Researcher: The target is a MarR family DNA-binding transcriptional regulator from Streptomycetaceae: MTDRDPVDAAPQPPSALYNLALLQGELLARHRLSLYDCLILGALDAADGRAVPLVRLTAFLRESATRMASHLKSLEAAGLIERHRRDRDHRRVEVTLTAAGRAAFTDAEKAAQDRLRRGPVP

The starting nanobody is: EVQLVESGGGLVQPGRSLTLSCAASGFDFESFIMGWYRQAPGKQRELVAAIMSLGTAYADSVKGRFTISRDNAKNSIYLQMNSLRPEDTALYYCAASIVVGGGKRYWGQGTQVTVSS

Predicted structure:
Amino acid sequence: MTDRDPVDAAPQPPSALYNLALLQGELLARHRLSLYDCLILGALDAADGRAVPLVRLTAFLRESATRMASHLKSLEAAGLIERHRRDRDHRRVEVTLTAAGRAAFTDAEKAAQDRLRRGPVP
Amino acid sequence: EVQLVESGGGLVQPGRSLTLSCAASGFDFESFIMGWYRQAPGKQRELVAAIMSLGTAYADSVKGRFTISRDNAKNSIYLQMNSLRPEDTALYYCAASIVVGGGKRYWGQGTQVTVSS
Repeated sequence: MTDRDPVDAAPQPPSALYNLALLQGELLARHRLSLYDCLILGALDAADGRAVPLVRLTAFLRESATRMASHLKSLEAAGLIERHRRDRDHRRVEVTLTAAGRAAFTDAEKAAQDRLRRGPVP
Repeated sequence: EVQLVESGGGLVQPGRSLTLSCAASGFDFESFIMGWYRQAPGKQRELVAAIMSLGTAYADSVKGRFTISRDNAKNSIYLQMNSLRPEDTALYYCAASIVVGGGKRYWGQGTQVTVSS
């Protein structure tokens, strides 16, 4: 690990949180997806086409079932995911990513990678 | 008012090619996820292909045969369908999707593709 003296005249790079805020602004402006939408889509993409139980998704993203259901409703209305009930008493909901959802996540992931390479603009 | 107008459907023999077009108006075209869906008689409507700024996705049944593209200057998307098979026979719909504002998906009226020997 290299110790470097502070550069007196050079500006400090922005924090990781600042870069995430800029990324969220870009995702909303150009792709019409929130960062949280992208996290949901990413978790489903990692399942590689398998259905993901809602309880597992809420646990992974540390979110309540109620708030998760609201996010999923918007994604489903846009055709990016599908929700399936697996029992008669409605206690078991599973979620799958559609091909459109995979394309949306791929696009957002590319934008995120490009942002991180460029860094913030003043 | 959102409008999606498909064209280019028809009757073709198996193994032939066809190109569908969809002209869009009434919304910020570049902000929407655009796609082609199809519905065969007695079946549910299914996604065929979707396209965004950089990414595309295809149903497994059409990969390698169909290509989606977009022309932002003409507010249009296209579906190039090669090596057509009888099972591709369906009513093909253009769709525009957006997640912001609770999620919405808009549909065109559809264009019929019939593949028959």

How does it sit, numbering each chain sequentially?

Modeller: All structures and outcomes here are computed, not measured. The binder's CDR3 sets V99 among target L33, S74, L75, A78 and L80. Binder D28, S31, I98 and V100 surround target R32. The CDR2 backbone hydrogen-bonds to target D107, while binder L47, A50 and A57 cover the helix around target A99 and A100.

Researcher: In CDR3, R105 grazes target E76 through G79. What's the likely effect of R105K?

Modeller: Likely a loss in binding. No reliable pose emerges, so the cause is unclear, but positive charge alone seems insufficient here.

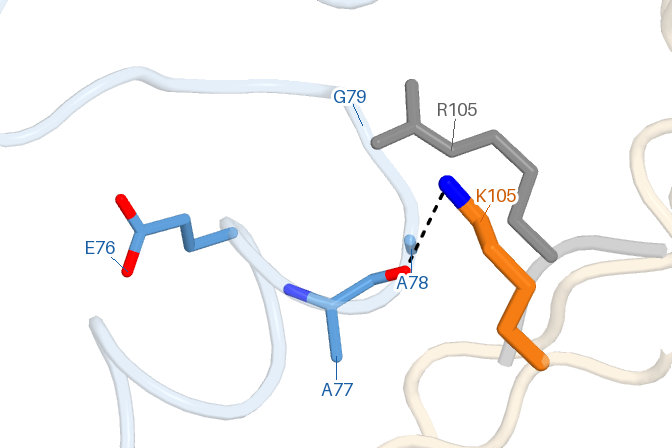
R105K beside target E76 through G79, with the old side chain gray, the new one orange and target residues blue. In every panel, a dashed line is a polar contact in that particular model; the discussion ignores those that don't recur across predictions.

Researcher: CDR1's S31 hydrogen-bonds to target R32, and CDR3's K104 brushes target A77 and A78. Does S31D/K104M bind more tightly or more loosely?

Modeller: Far more loosely, by prediction. Aspartate might seem suited to arginine, but without a trustworthy pose, neither mutation can be singled out.

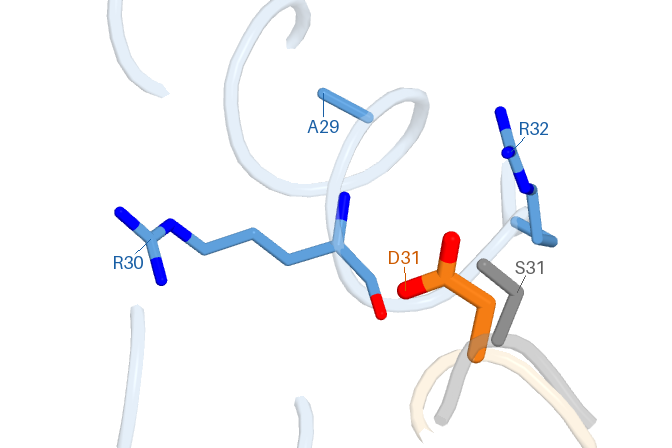
S31D overlaid on the starting pose, near target R30 and R32.

Researcher: CDR3's G103 lightly touches target S74, A77 and A78. Briefly: G103L and binding?

Modeller: It greatly impairs predicted binding. The pose is uncertain; leucine may not fit so close to the helix.

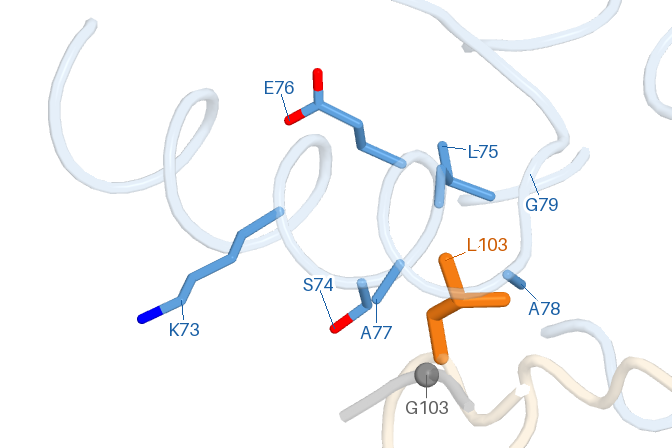
G103L overlaid on the starting pose, along target K73 through G79.

Researcher: In CDR2, L54 rests on target K110 and bonds through its backbone to target D107, while Y58 skims target A99. What should L54P/Y58L do?

Modeller: Likely weaken binding. No dependable pose results. Proline lacks a backbone NH and could disturb bonding to D107, though Y58L may contribute.

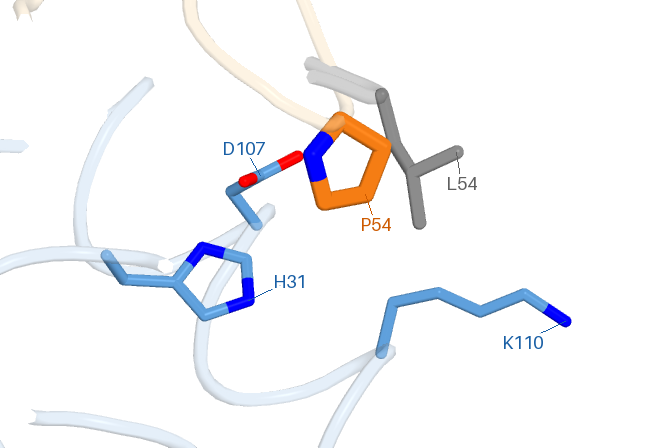
L54P overlaid on the starting pose, near target D107 and K110.

Researcher: In CDR3, V99 occupies the target's leucine-rich patch, and G102 grazes target K73, S74 and A77. Is V99T/G102Q tighter or looser?

Modeller: Much looser in the prediction, with no settled pose. A hydroxyl among leucines could be costly, as could a side chain at binder position 102.

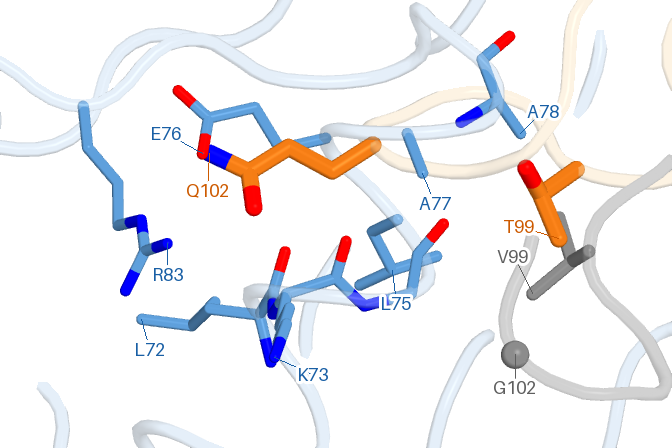
V99T/G102Q overlaid on the starting pose, along target L72 through A78.

Researcher: Binder L54 meets target D107 and K110, and CDR3's V100 lies against target R32. L54T/V100E and binding?

Modeller: It greatly improves predicted binding and becomes the current lead. T54 keeps the backbone bond and adds a hydrogen bond to D107, E100 forms a salt bridge with R32, and binder M52 gains contact with target L33. Giving charged residues polar partners probably helps, though the mutations' shares are unknown.

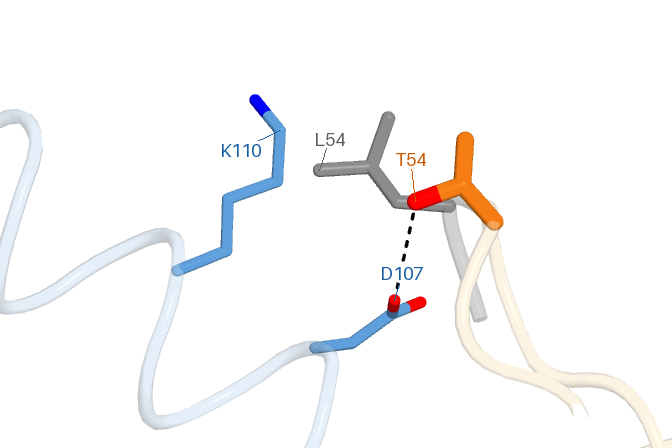
L54T beside target D107 and K110.

Researcher: In CDR2, M52 contacts target H31, L33, A104 and D107, while Y58 skims target A99. What's the likely effect of M52G/Y58G?

Modeller: Likely a gain, making this the current lead. Both glycines hardly touch the target, but binder R105 now hydrogen-bonds to target A77's backbone and rests on A78, and binder I33 shifts from target L80 to A100. Removing bulk may let the nanobody settle differently.

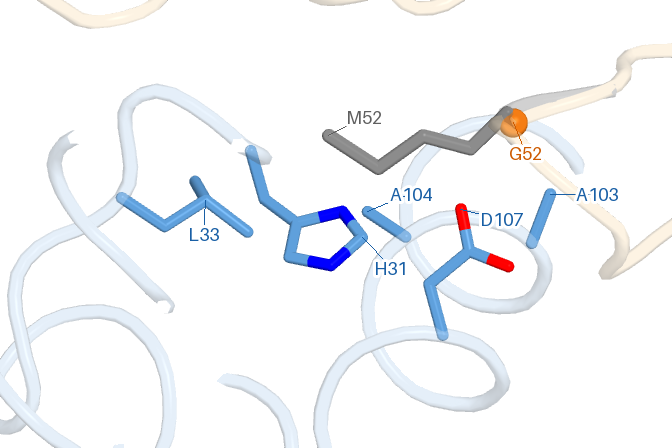
M52G among target H31, L33, A103, A104 and D107.

Researcher: CDR2's S53 bonds through its backbone to target D107, and binder G102 skims the helix around target S74. Is S53T/G102S tighter or looser than the current lead?

Modeller: Looser, as modelled, despite new hydrogen bonds from T53 to target H31 and from binder G101's backbone to S74. The contacts don't explain the loss.

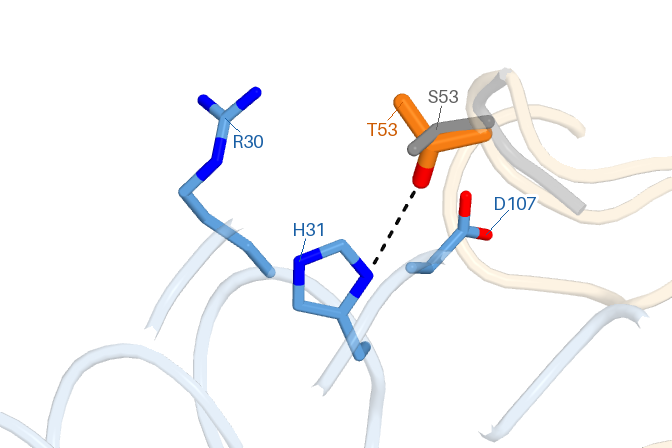
S53T near target R30, H31 and D107.

Researcher: Binder S31 now only brushes target R30 through R32, and binder G52 grazes target A103 and D107. Briefly: S31G/G52A and binding?

Modeller: No real predicted effect, so the current lead stays. G31 hardly reaches R32, while A52 sits against A103 and D107. A methyl seems tolerable there, unless the mutations offset each other.

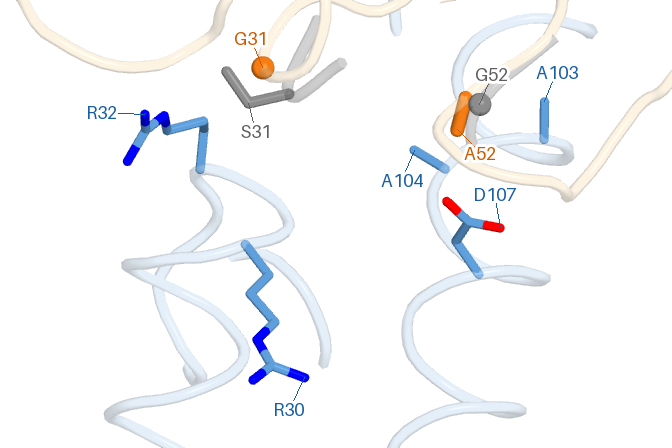
S31G/G52A with target R30, R32, A103, A104 and D107.

Researcher: In CDR1, D28 forms a salt bridge with target R32, and I33 rests on target A100 and A104. What should D28L/I33V do?

Modeller: Likely weaken binding greatly. V33 keeps both contacts, whereas the new leucine scarcely reaches R32. The lost salt bridge is the likelier cause, although it isn't isolated.

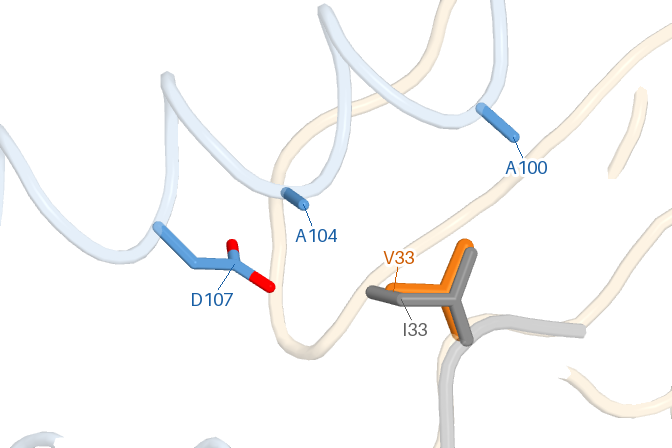
I33V near target A100, A104 and D107.

Researcher: In CDR3, I98 lies against target R32, and K104 brushes target A77 and A78. Is I98R/K104L tighter or looser?

Modeller: Predicted to be looser. L104 remains peripheral, but R98 puts positive charge beside R32, suggesting repulsion. Binder R105 also loses its hydrogen bond to A77.

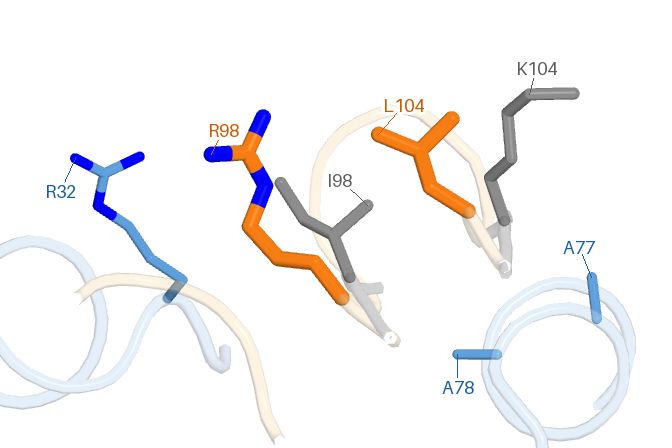
I98R/K104L with target R32, A77 and A78.

Researcher: Binder S31 grazes target R30 through R32, and CDR2's G55 makes a backbone hydrogen bond to target D107. S31Y/G55I and binding?

Modeller: It impairs computed binding. Y31 lies against R30 and R32, and I55 keeps the bond while contacting target T106. However, binder D28 loses its salt bridge, which may outweigh the added packing.

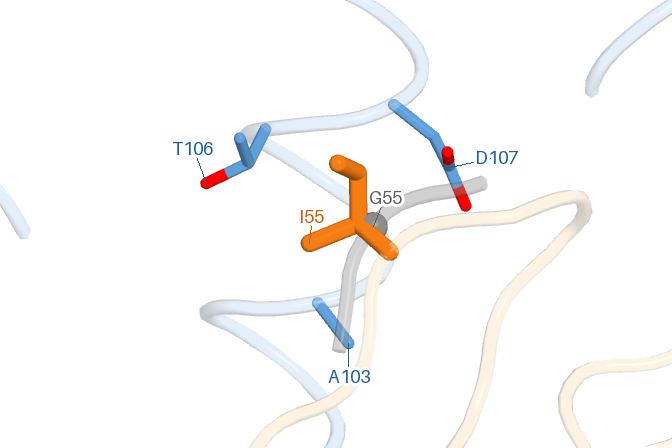
G55I near target A103, T106 and D107.

Researcher: Binder G102 lightly touches target K73, S74 and A77. What's the likely effect of G102T alone?

Modeller: Likely a loss. Threonine makes the same faint contacts, and binder G101 gains a backbone bond to S74, so contacts offer no explanation. The loop may need glycine's conformational freedom.

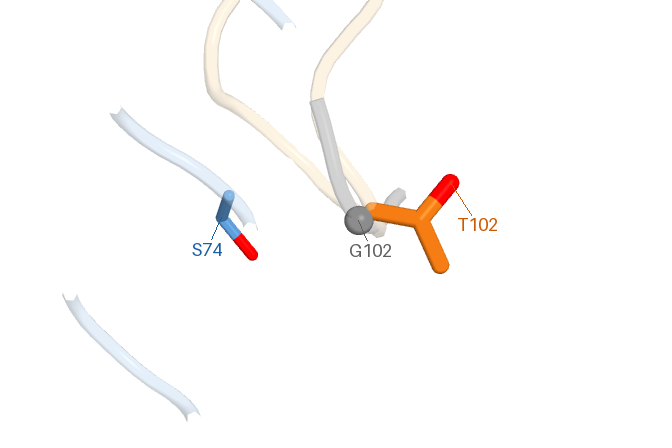
G102T beside target S74.

Researcher: CDR1's E30 skims target R30, and binder E100 pairs with target R32. Does E30D/E100W bind more tightly or more loosely?

Modeller: More loosely, by prediction. D30 still skims R30, but W100 rests on target L28 instead of R32. Giving up that salt bridge plausibly accounts for the loss.

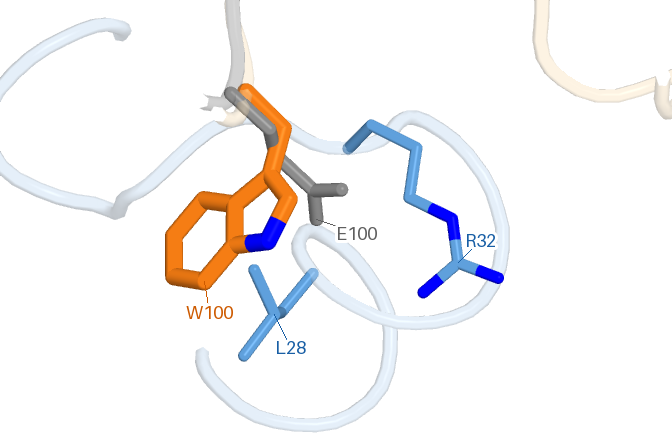
E100W with target L28 and R32.

Researcher: In CDR2, T54 bonds through its backbone to target D107, and A57 sits against target A99 and R102. Briefly: T54Y/A57M?

Modeller: It impairs predicted binding. Y54 keeps the backbone bond and reaches target K110, while M57 adds target A103. The contacts give no clear cause; larger residues may suit this face poorly.

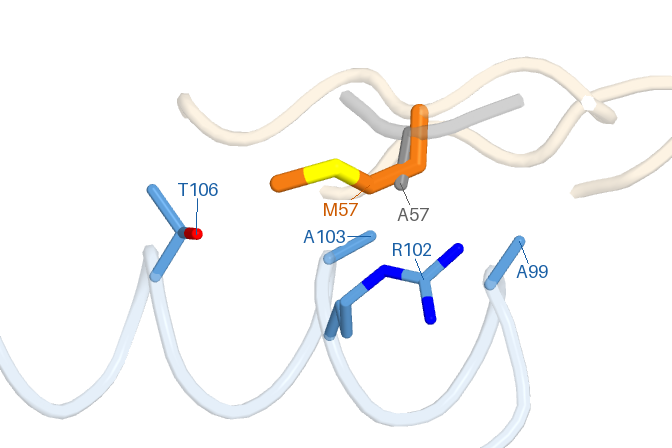
A57M near target A99, R102, A103 and T106.

Researcher: Binder G52 grazes target A103 and D107, and binder G102 skims target K73, S74 and A77. What should G52Y/G102A do?

Modeller: Likely cause a large loss in binding, with no reliable pose. Tyrosine may crowd the helix, and alanine may restrict CDR3.

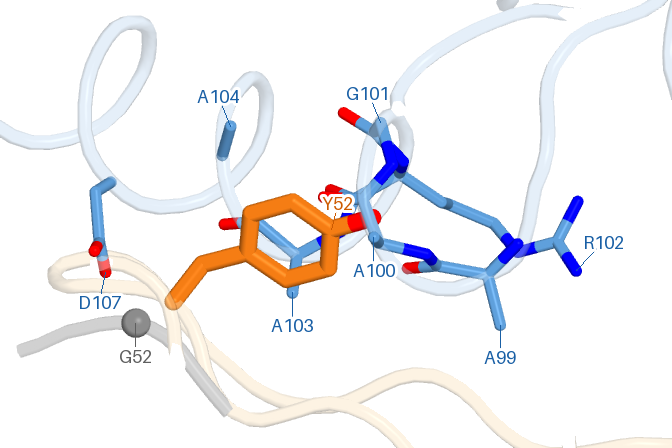
G52Y overlaid on the current lead's pose, near target A103, A104 and D107.

Researcher: Binder G103 and K104 both brush target A77 and A78. Is G103I/K104W tighter or looser?

Modeller: Far looser, as computed, and its placement is uncertain. This echoes G103L, suggesting little room at 103, though tryptophan could add to the problem.

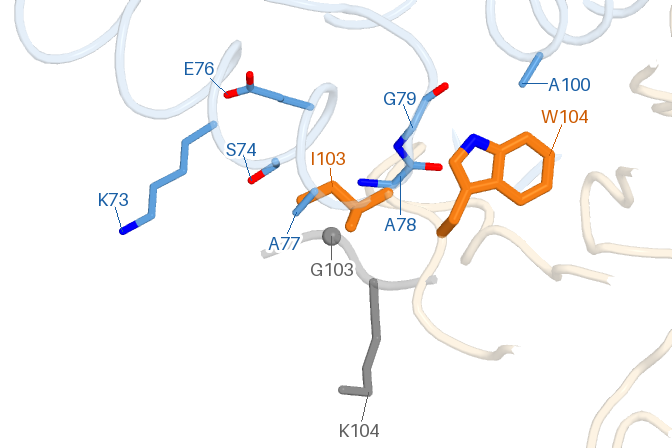
G103I/K104W overlaid on the current lead's pose, near target S74, A77 and A78.

Researcher: CDR3's S97 rests on target A78 and hydrogen-bonds to its backbone. S97L and binding?

Modeller: It improves predicted binding and becomes the current lead. L97 loses the bond and only grazes target A78 and A100, so the contacts don't explain the gain. A nonpolar side chain may suit these alanine-rich surroundings.

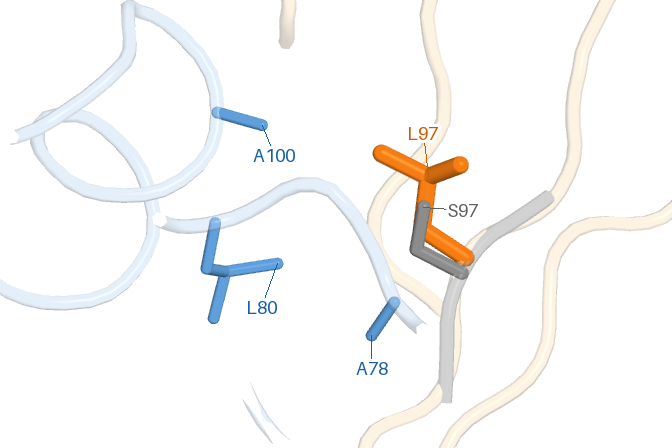
S97L near target A78, L80 and A100.

Researcher: Binder A57 contacts target A99 and R102, and binder L97 grazes target A78 and A100. What's the likely effect of A57E/L97E?

Modeller: Likely a large loss, without a dependable pose. Despite nearby R102, burying carboxylates against mostly nonpolar surface is probably costly.

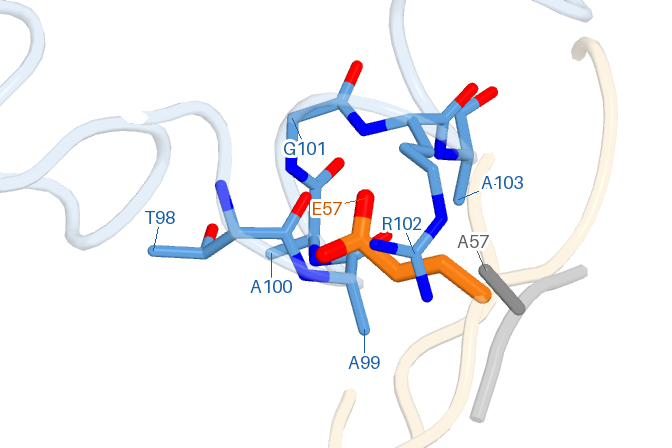
A57E overlaid on the current lead's pose, along target T98 through A103.

Researcher: Which design ranks highest overall?

Modeller: The one carrying M52G/L54T/Y58G/S97L/V100E. Its interface is confidently modelled, and its predicted binding is far better than the start's.

Its sequence is: EVQLVESGGGLVQPGRSLTLSCAASGFDFESFIMGWYRQAPGKQRELVAAIGSTGTAGADSVKGRFTISRDNAKNSIYLQMNSLRPEDTALYYCAALIVEGGGKRYWGQGTQVTVSS

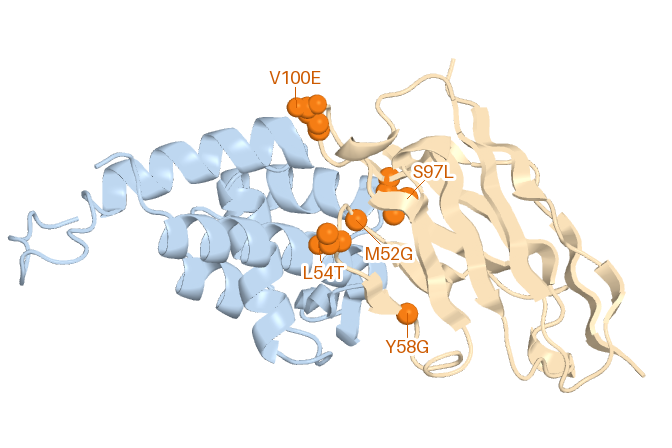
The final complex, with the target pale blue, the binder pale orange and side chains differing from the start as orange spheres.

Researcher: What does this target want from a binder?

Modeller: The predictions favor acidic residues at binder positions 28 and 100 around target R32, with uncharged I98 alongside. Target D107 takes hydrogen bonds from the binder's compact S53, T54 and G55. Hydrophobic V99 fills the target's leucine patch, leucine is favored at binder position 97, and binder R105 holds target A77's backbone. Small residues suit binder positions 52 and 57, with glycine at 58 favored in combination with G52.

They argue against replacing binder G102 or G103, adding bulk to CDR2, putting positive charge beside target R32 or sacrificing its salt bridges, and placing glutamates together at binder positions 57 and 97. Extra contacts alone do not ensure better predicted binding.